# Nanobody mutations against a DUF2442 domain-containing protein

The target, a DUF2442 domain-containing protein: MTSKKIIERLQKQNWFVKCETEHEVALVLNACVDAKISWSHGASASCLPDLLLLKKPLFIEQNTEHGCGLRWDDLEPFRIGKNCEDITDWFFEELRNE

The starting nanobody: QVQLQESGGGLVQAGGSLRLSCAASGSLSNVIAMGWYRQAPGKEREFVAGISSSGNTNYADSVKGRFTISRDNAKNTVYLQMNSLKPEDTAVYYCAVLKQLGPAPDGRIGPLERYWGQGTQVTVSS

Backbone model:
């Protein structure tokens, strides 16, 4: 179960997480399920976009410029959008404290 | 638990073509993606191409337009058609499979596991 602290941060939007492994992708997406955040095309965060699992590093983001949903990119964060906070280190550190 | 066997590598002149095959066997339930990576001497293994169980494909920028990944579900085999080969494509090519282990609790992603083949050498001479 994702902590309230993590859920509240994810729901404030405008963040990205850099994922180096499939495990990290799953951790981020499971936290998004708990936070009730879906992909931009409407699917649950637990619906893995198959292509994400073979290409790393992968950036998972929520960026209000692109609507309310999750998006992904294999490019550096400055190309994902403006005003997005890099929460990578914080997110994984907070998960380890749960 | 999953065995992967690559074939189709070899020596080819620049501008030539090769077709790699990867046959998967063993516990193949819950395979969600298959793909190709490559490793040149002195470099880290890099992603080349991938194909999902639903048929979606993805490619590294360096091979887009030259390489095509495809799948034969009946044979549990994935193919990599490599056209317009360059000396920079010289590497050992590895097949990979991604499995989702077991059902997860409602609405969550279960554990993921990646399997590798032994590799097949591709050498492109100039």
């Amino acid at each position: 179960m994702t902590s309230k602290k993590i859920i509240e941060r994810l729901q404030k939007q405008n963040w990205f997480v850099k994922c180096e492994t499939e495990h990290e992708v799953a951790l981020v997406l499971n936290a998004c399920v708990d936070a009730k955040i879906s992909w931009s095309h409407g699917a649950s965060a637990s619906c893995l976009p198959d292509l994400l699992l073979l290409k790393k590093p992968l950036f998972i983001e929520q960026n209000t410029e692109h609507g309310c949903g999750l998006r992904w990119d294999d490019l550096e964060p400055f190309r994902i959008g403006k005003n997005c906070e890099d929460i990578t280190d914080w997110f994984f550190e907070e998960l380890r404290n749960e | 638990q999953v065995q992967l066997q690559e074939s189709g590598g070899g020596l080819v002149q620049a501008g030539g073509s090769l077709r790699l095959s990867c046959a998967a066997s063993g516990s193949l339930s819950n395979v969600i993606a298959m793909g190709w990576y490559r490793q040149a001497p002195g470099k880290e293994r890099e992603f080349v191409a991938g194909i999902s169980s639903s048929g979606n494909t993805n490619y590294a920028d360096s091979v887009k337009g030259r390489f095509t990944i495809s799948r034969d579900n009946a044979k549990n085999t994935v193919y990599l058609q490599m056209n317009s080969l360059k000396p920079e494509d010289t590497a050992v090519y590895y097949c990979a499979v991604l499995k989702q282990l077991g059902p997860a609790p409602d609405g969550r992603i279960g554990p993921l596991e990646r399997y590798w083949g032994q590799g097949t050498q591709v050498t492109v001479s100039s």

The site has a helical face, including target Ala26, Leu29, Asn30 and Asp34, and a loop running from Ser46 to Lys56. The nanobody's CDR3 covers the helical face, while CDR1, CDR2 and the framework meet the loop. Residues are numbered sequentially along each chain, not by an antibody scheme.

All structures and binding changes here are computed, not measured. Each candidate is built on and compared with the template, the best design so far.

## The tip of CDR3, with CDR2

Q: With glycine in place of Asp106 and phenylalanine in place of Ile109, would the nanobody bind better or worse?

A: Worse, by prediction. Asp106 has no steady contact, but Ile109 nestles among target Ala26, Leu29, Ser46 and Leu48, its backbone hydrogen-bonded to Asn30. A ring may not fit there, though the candidate cannot be placed reliably.

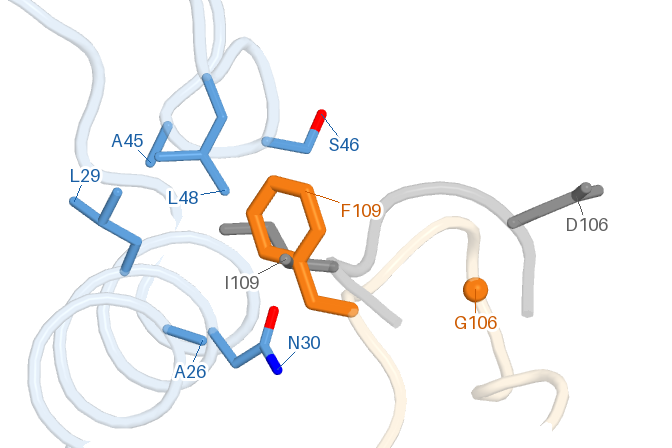
Phe109 and Gly106 with target Leu29, Asn30 and Leu48, showing old side chains gray, new ones orange and target residues blue. Throughout, dashed lines are the polar contacts of just the one model drawn; a bond that most other predictions lack is treated as absent in the text.

Q: If phenylalanine goes in place of both Asn58 and Ile109, is the complex more or less stable?

A: Less stable, as modelled. Asn58 ordinarily rests against target Leu51. The new binding geometry is uncertain, and either ring could be responsible.

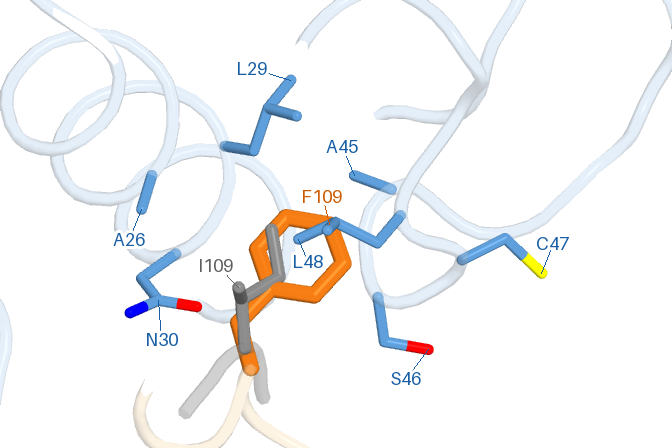
Phe109 with target Ala26, Leu29 and Leu48.

Q: Is a candidate with aspartate in place of Asn58 and phenylalanine in place of Ile109 the better binder?

A: No, it is predicted worse, again without a dependable pose. A charge beside target Leu51 could be costly, but Phe109, shared by all these candidates, is the common suspect.

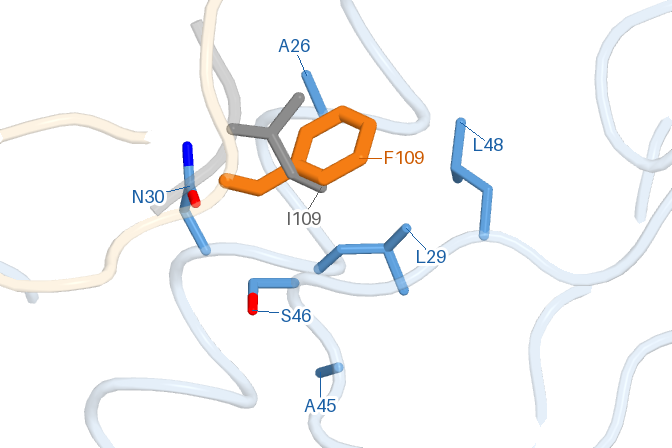
Phe109 with target Leu29, Asn30 and Ser46.

Q: Do asparagine in place of Ser53 and leucine in place of Gly107 strengthen binding?

A: No, predicted binding is weaker. Ser53 makes no lasting contact, while Gly107 grazes target Val33 and Ser46. Leucine may crowd that spot, but no trustworthy pose confirms it.

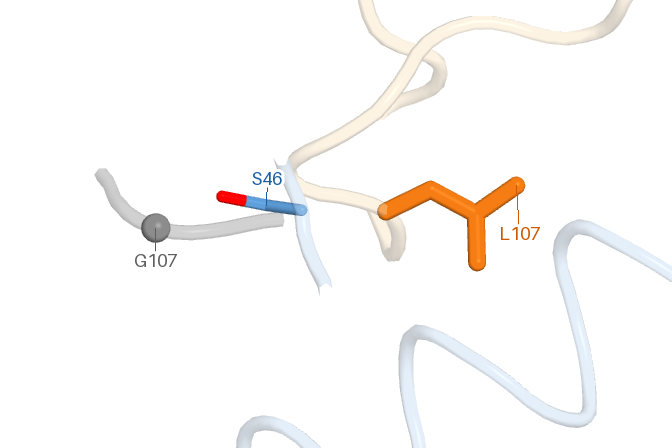
Leu107 near target Ser46, with the candidate laid onto the template's pose.

Q: How would a candidate with histidine in place of Gly107 and asparagine in place of Arg108 compare with the template?

A: It binds worse, the model predicts. Arg108 lies against target Asn30 and forms a salt bridge with Asp34. The pair removes that charge and adds bulk next door; with the pose unresolved, their effects stay entangled.

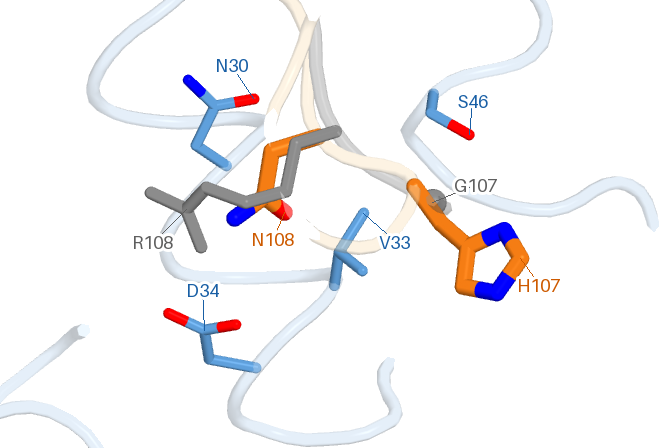
His107 and Asn108 with target Asn30, Val33, Asp34 and Ser46.

## The edges of the site

Q: Does glutamine in place of Thr57 leave the complex more or less stable?

A: About equally stable, by computation. Thr57 only brushes target Leu51, and glutamine finds no steady partner. The nanobody's Ser54 loses its hydrogen bond to target Asp50, and Asn56 leaves target Leu51, at little apparent cost.

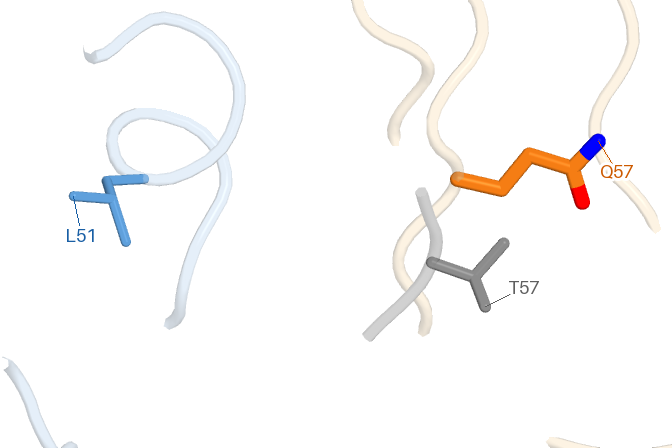
Gln57 near target Leu51.

Q: Does valine in place of Leu112 give the better binder?

A: No, a worse one is predicted. Leu112 leans on target Glu22. Valine may be too short to do so, although its placement remains unclear.

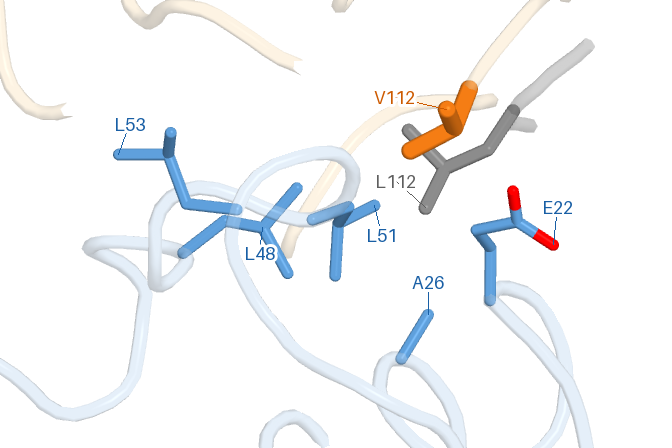
Val112 with target Glu22, Ala26 and Leu53.

## The helical face and target Leu48

Q: With glycine in place of Asp106 and histidine in place of Arg108, does the nanobody bind more strongly?

A: Yes, it is predicted to, and this becomes the template. His108 trades the salt bridge with target Asp34 for a hydrogen bond and lies against Asn30, Val33 and Asp34. Gly106 lightly touches target Val33. A snug ring and a more flexible loop could both help; neither is tested alone.

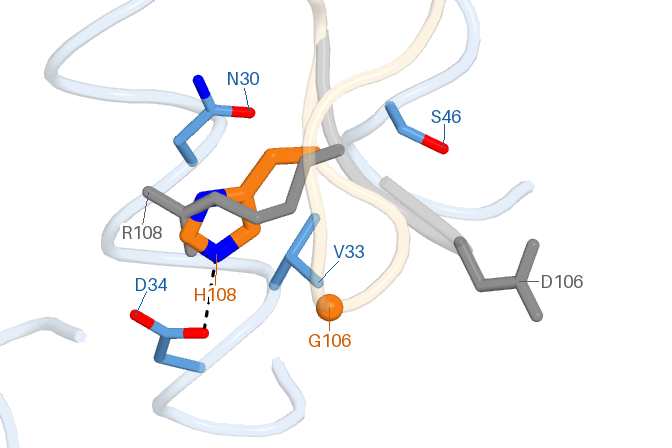
His108 and Gly106 with target Asn30, Val33 and Asp34.

Q: Would the candidate with methionine in place of Ile32 bind better or worse?

A: Neither; the prediction is about the same, so isoleucine stays. In this template Ile32 just reaches target Leu48, whereas methionine contacts both Leu48 and Leu53. Ordering its flexible side chain may offset the added hydrophobic contact.

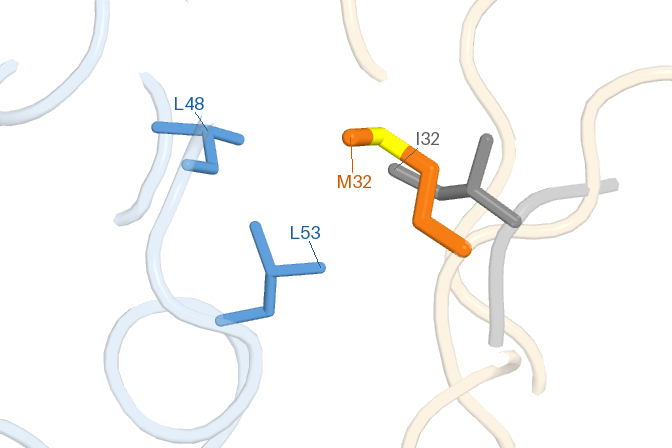
Met32 with target Leu48 and Leu53.

Q: With tyrosine in place of Ile109, is the complex more or less stable?

A: Far less stable in the model, which finds no convincing pose. This lone mutation suggests that the hollow by target Leu29 and Leu48 suits a branched aliphatic side chain better than a large ring, consistent with the phenylalanine candidates.

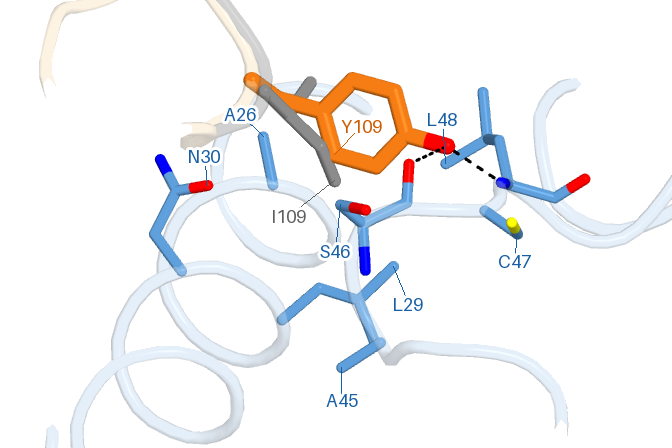
Tyr109 with target Ala26, Leu29, Asn30 and Leu48.

Q: Do arginine in place of His108 and threonine in place of Ile109 make the better binder?

A: No, it is predicted far worse, and its pose is uncertain. Smaller, polar threonine may underfill the hydrophobic hollow, but the histidine that meets target Val33 and Asp34 is removed too.

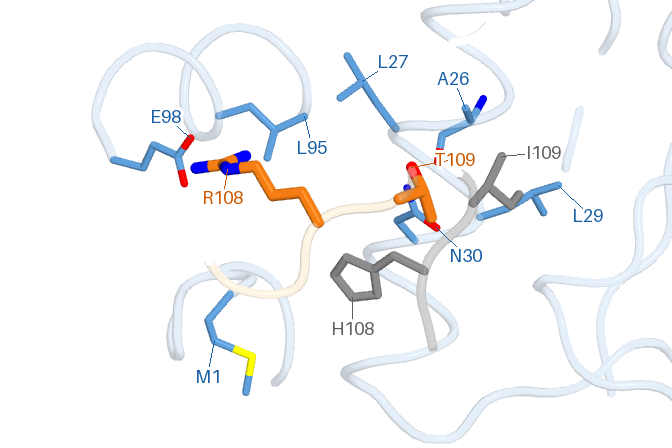
Thr109 and Arg108 with target Ala26, Leu29 and Asn30, the candidate laid onto the template's pose.

## The target loop and the helix beside it

Q: Does asparagine in place of Ala33 strengthen binding?

A: Yes, predicted binding is far stronger, and this is the new template. Alanine scarcely reaches target Leu53. Asparagine hydrogen-bonds to the backbone of target Asp50 and Leu52 and rests on Leu54, so its amide probably satisfies exposed polar groups in the loop. The nanobody's Ile32 also settles against target Leu48 and Asp50, while Ile109 leaves target Ala26.

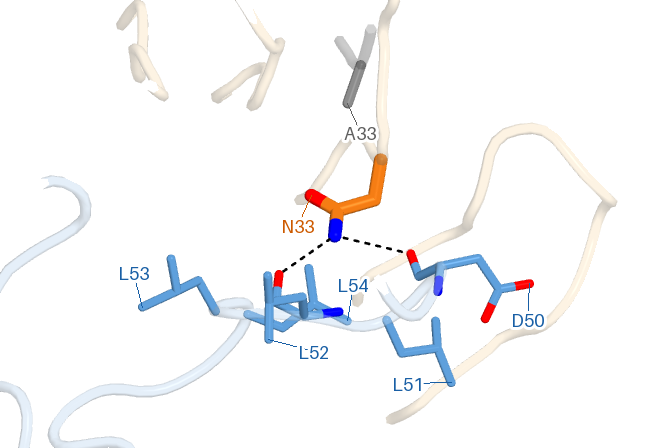
Asn33 with target Asp50, Leu52 and Leu54.

Q: Would the candidate with tyrosine in place of Gly107 bind better or worse?

A: Far worse, by prediction. Glycine sits close to target Val33 and Ser46, whereas tyrosine only skims Asn30. Neighboring His108 swaps its packing against target Asn30 for a backbone hydrogen bond, and Ile109 gains packing there. These shifts hardly explain the loss, but like the leucine and histidine candidates, this one suggests the turn favors glycine.

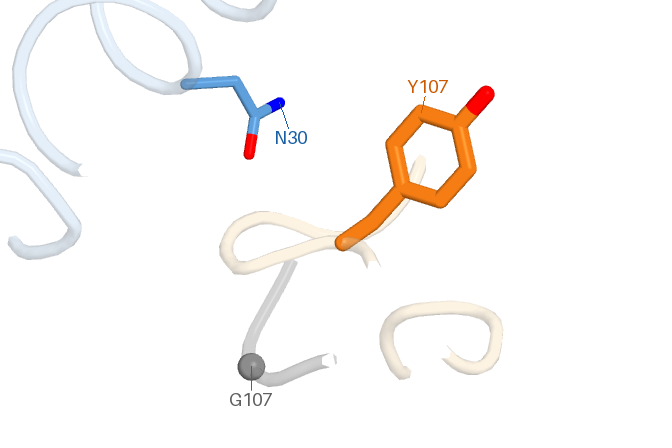
Tyr107 near target Asn30, with the template nanobody laid onto the new pose.

Q: If aspartate goes in place of the nanobody's Gly50, is the complex more or less stable?

A: Much less stable, as computed. Glycine lies just within reach of target Leu54, and aspartate finds no steady partner. Asn33 loses its hydrogen bonds to the target backbone, and Ile32 loses contact with target Asp50. A side chain here probably disturbs the seating of the loop.

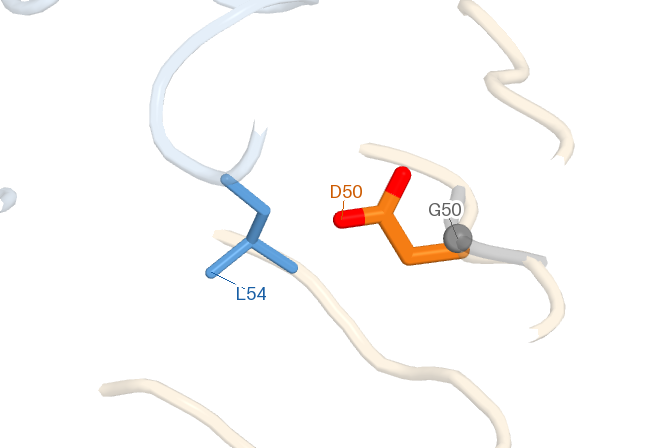
The nanobody's Asp50 near target Leu54, with the template nanobody laid onto the new pose.

Q: Does valine in place of Asn33 give the better binder?

A: No, it is predicted worse. Valine contacts target Asp50 and Leu54, but its side chain cannot hydrogen-bond to the loop backbone. The nanobody's Ser54 also loses its bond to target Asp50. Packing alone seems a poor substitute for the amide.

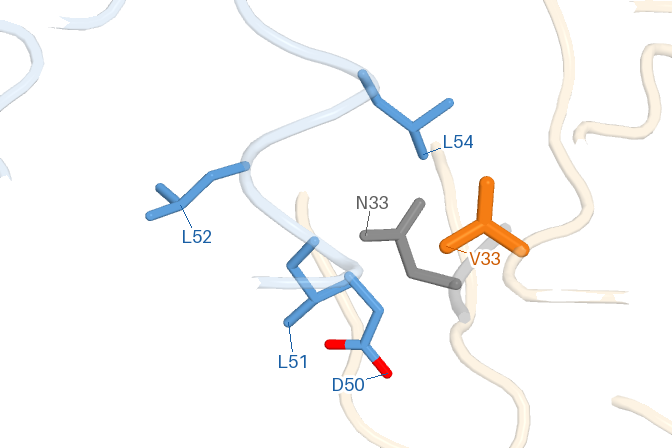
Val33 with target Asp50, Leu52 and Leu54.

Q: With glycine in place of Ser52, does the nanobody bind more strongly?

A: Yes, the model predicts so, and this candidate becomes the template. Serine hydrogen-bonds to target Asp50 and presses against it; glycine only grazes Asp50 and Leu51. However, the backbone of the nanobody's Ser54 now bonds to target Asp50, suggesting that the freed space lets CDR2 cradle the aspartate differently.

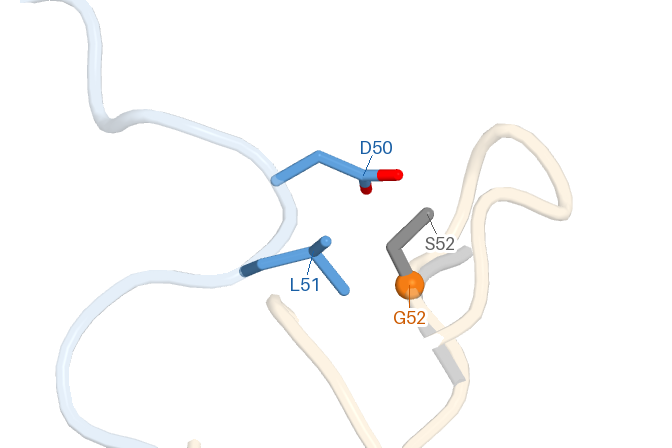
Gly52 with target Asp50 and Leu51.

Q: With tyrosine in place of Gly50 and phenylalanine in place of Leu98, would the nanobody hold the target more tightly or more loosely?

A: Far more loosely, in the prediction. Tyr50 meets target Asp50, and Phe98 adds target Glu22 to leucine's contact with Leu53. Yet Asn33 loses its bond to target Leu52, and both Asn33 and Tyr37 lose their hold on target Leu54. Bulk at position 50 may displace the loop, though Phe98 could contribute.

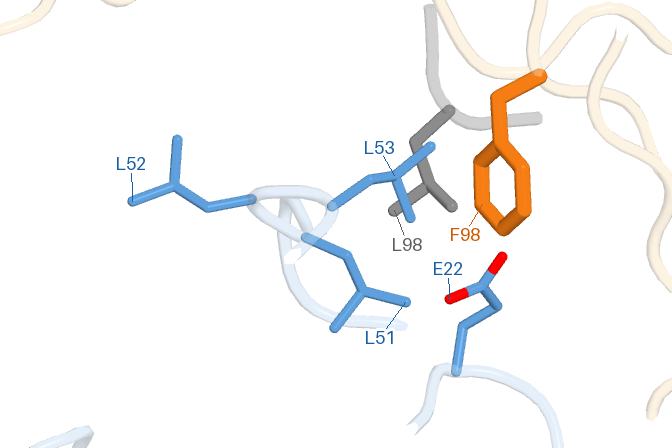
Phe98 with target Glu22 and Leu53.

Q: With serine in place of Asn33 and arginine in place of His108, is the complex more or less stable?

A: Far less stable, as modelled. Serine barely reaches target Asp50 and Leu54 and makes no bonds to the loop backbone. Arginine regains the salt bridge with target Asp34 and touches Met1, but gives up Val33. The missing amide probably matters, as with valine, though the mutations are not separated.

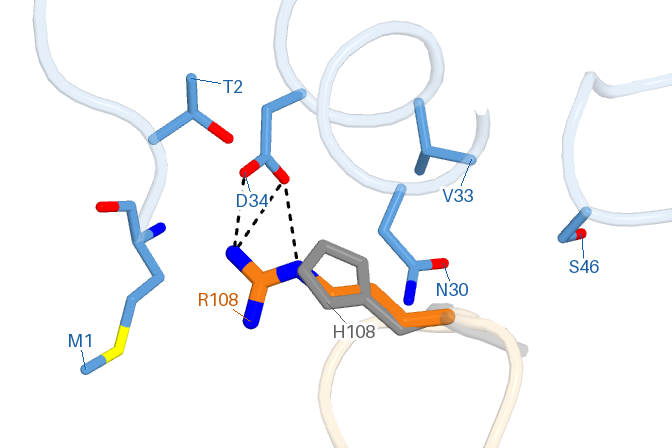
Arg108 with target Met1, Asn30 and Asp34.

## The whole interface

The best design carries Asn33, Gly52, Gly106 and His108. It has a confidently modelled interface and is predicted to bind far better than the starting nanobody.

Its sequence: QVQLQESGGGLVQAGGSLRLSCAASGSLSNVINMGWYRQAPGKEREFVAGIGSSGNTNYADSVKGRFTISRDNAKNTVYLQMNSLKPEDTAVYYCAVLKQLGPAPGGHIGPLERYWGQGTQVTVSS

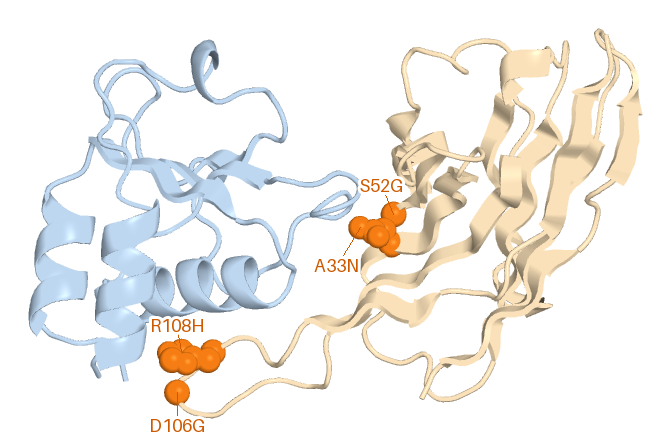
The final complex, target pale blue and nanobody pale orange, with side chains that differ from the start as orange spheres.

Along the target loop, the predictions favor asparagine at nanobody position 33, bonding to the backbone of target Asp50 and Leu52. Glycine is favored at nanobody positions 50 and 52, apparently leaving that loop room. The framework's Tyr37 and Phe47, never varied, hold target Leu54.

On the helical face, the predictions favor isoleucine at 109 against target Leu29 and Leu48, and histidine at 108 beside target Asp34, paired with glycine at 106. They also favor keeping glycine at 107 and leucine at 112, near target Glu22. The mutations tried at 32 and 57 change little.

The predictions argue against rings at 109, bulk at 107, charge or bulk at 50, and giving up the amide at 33. Extra contacts seem to count for little when they unseat the target's loop.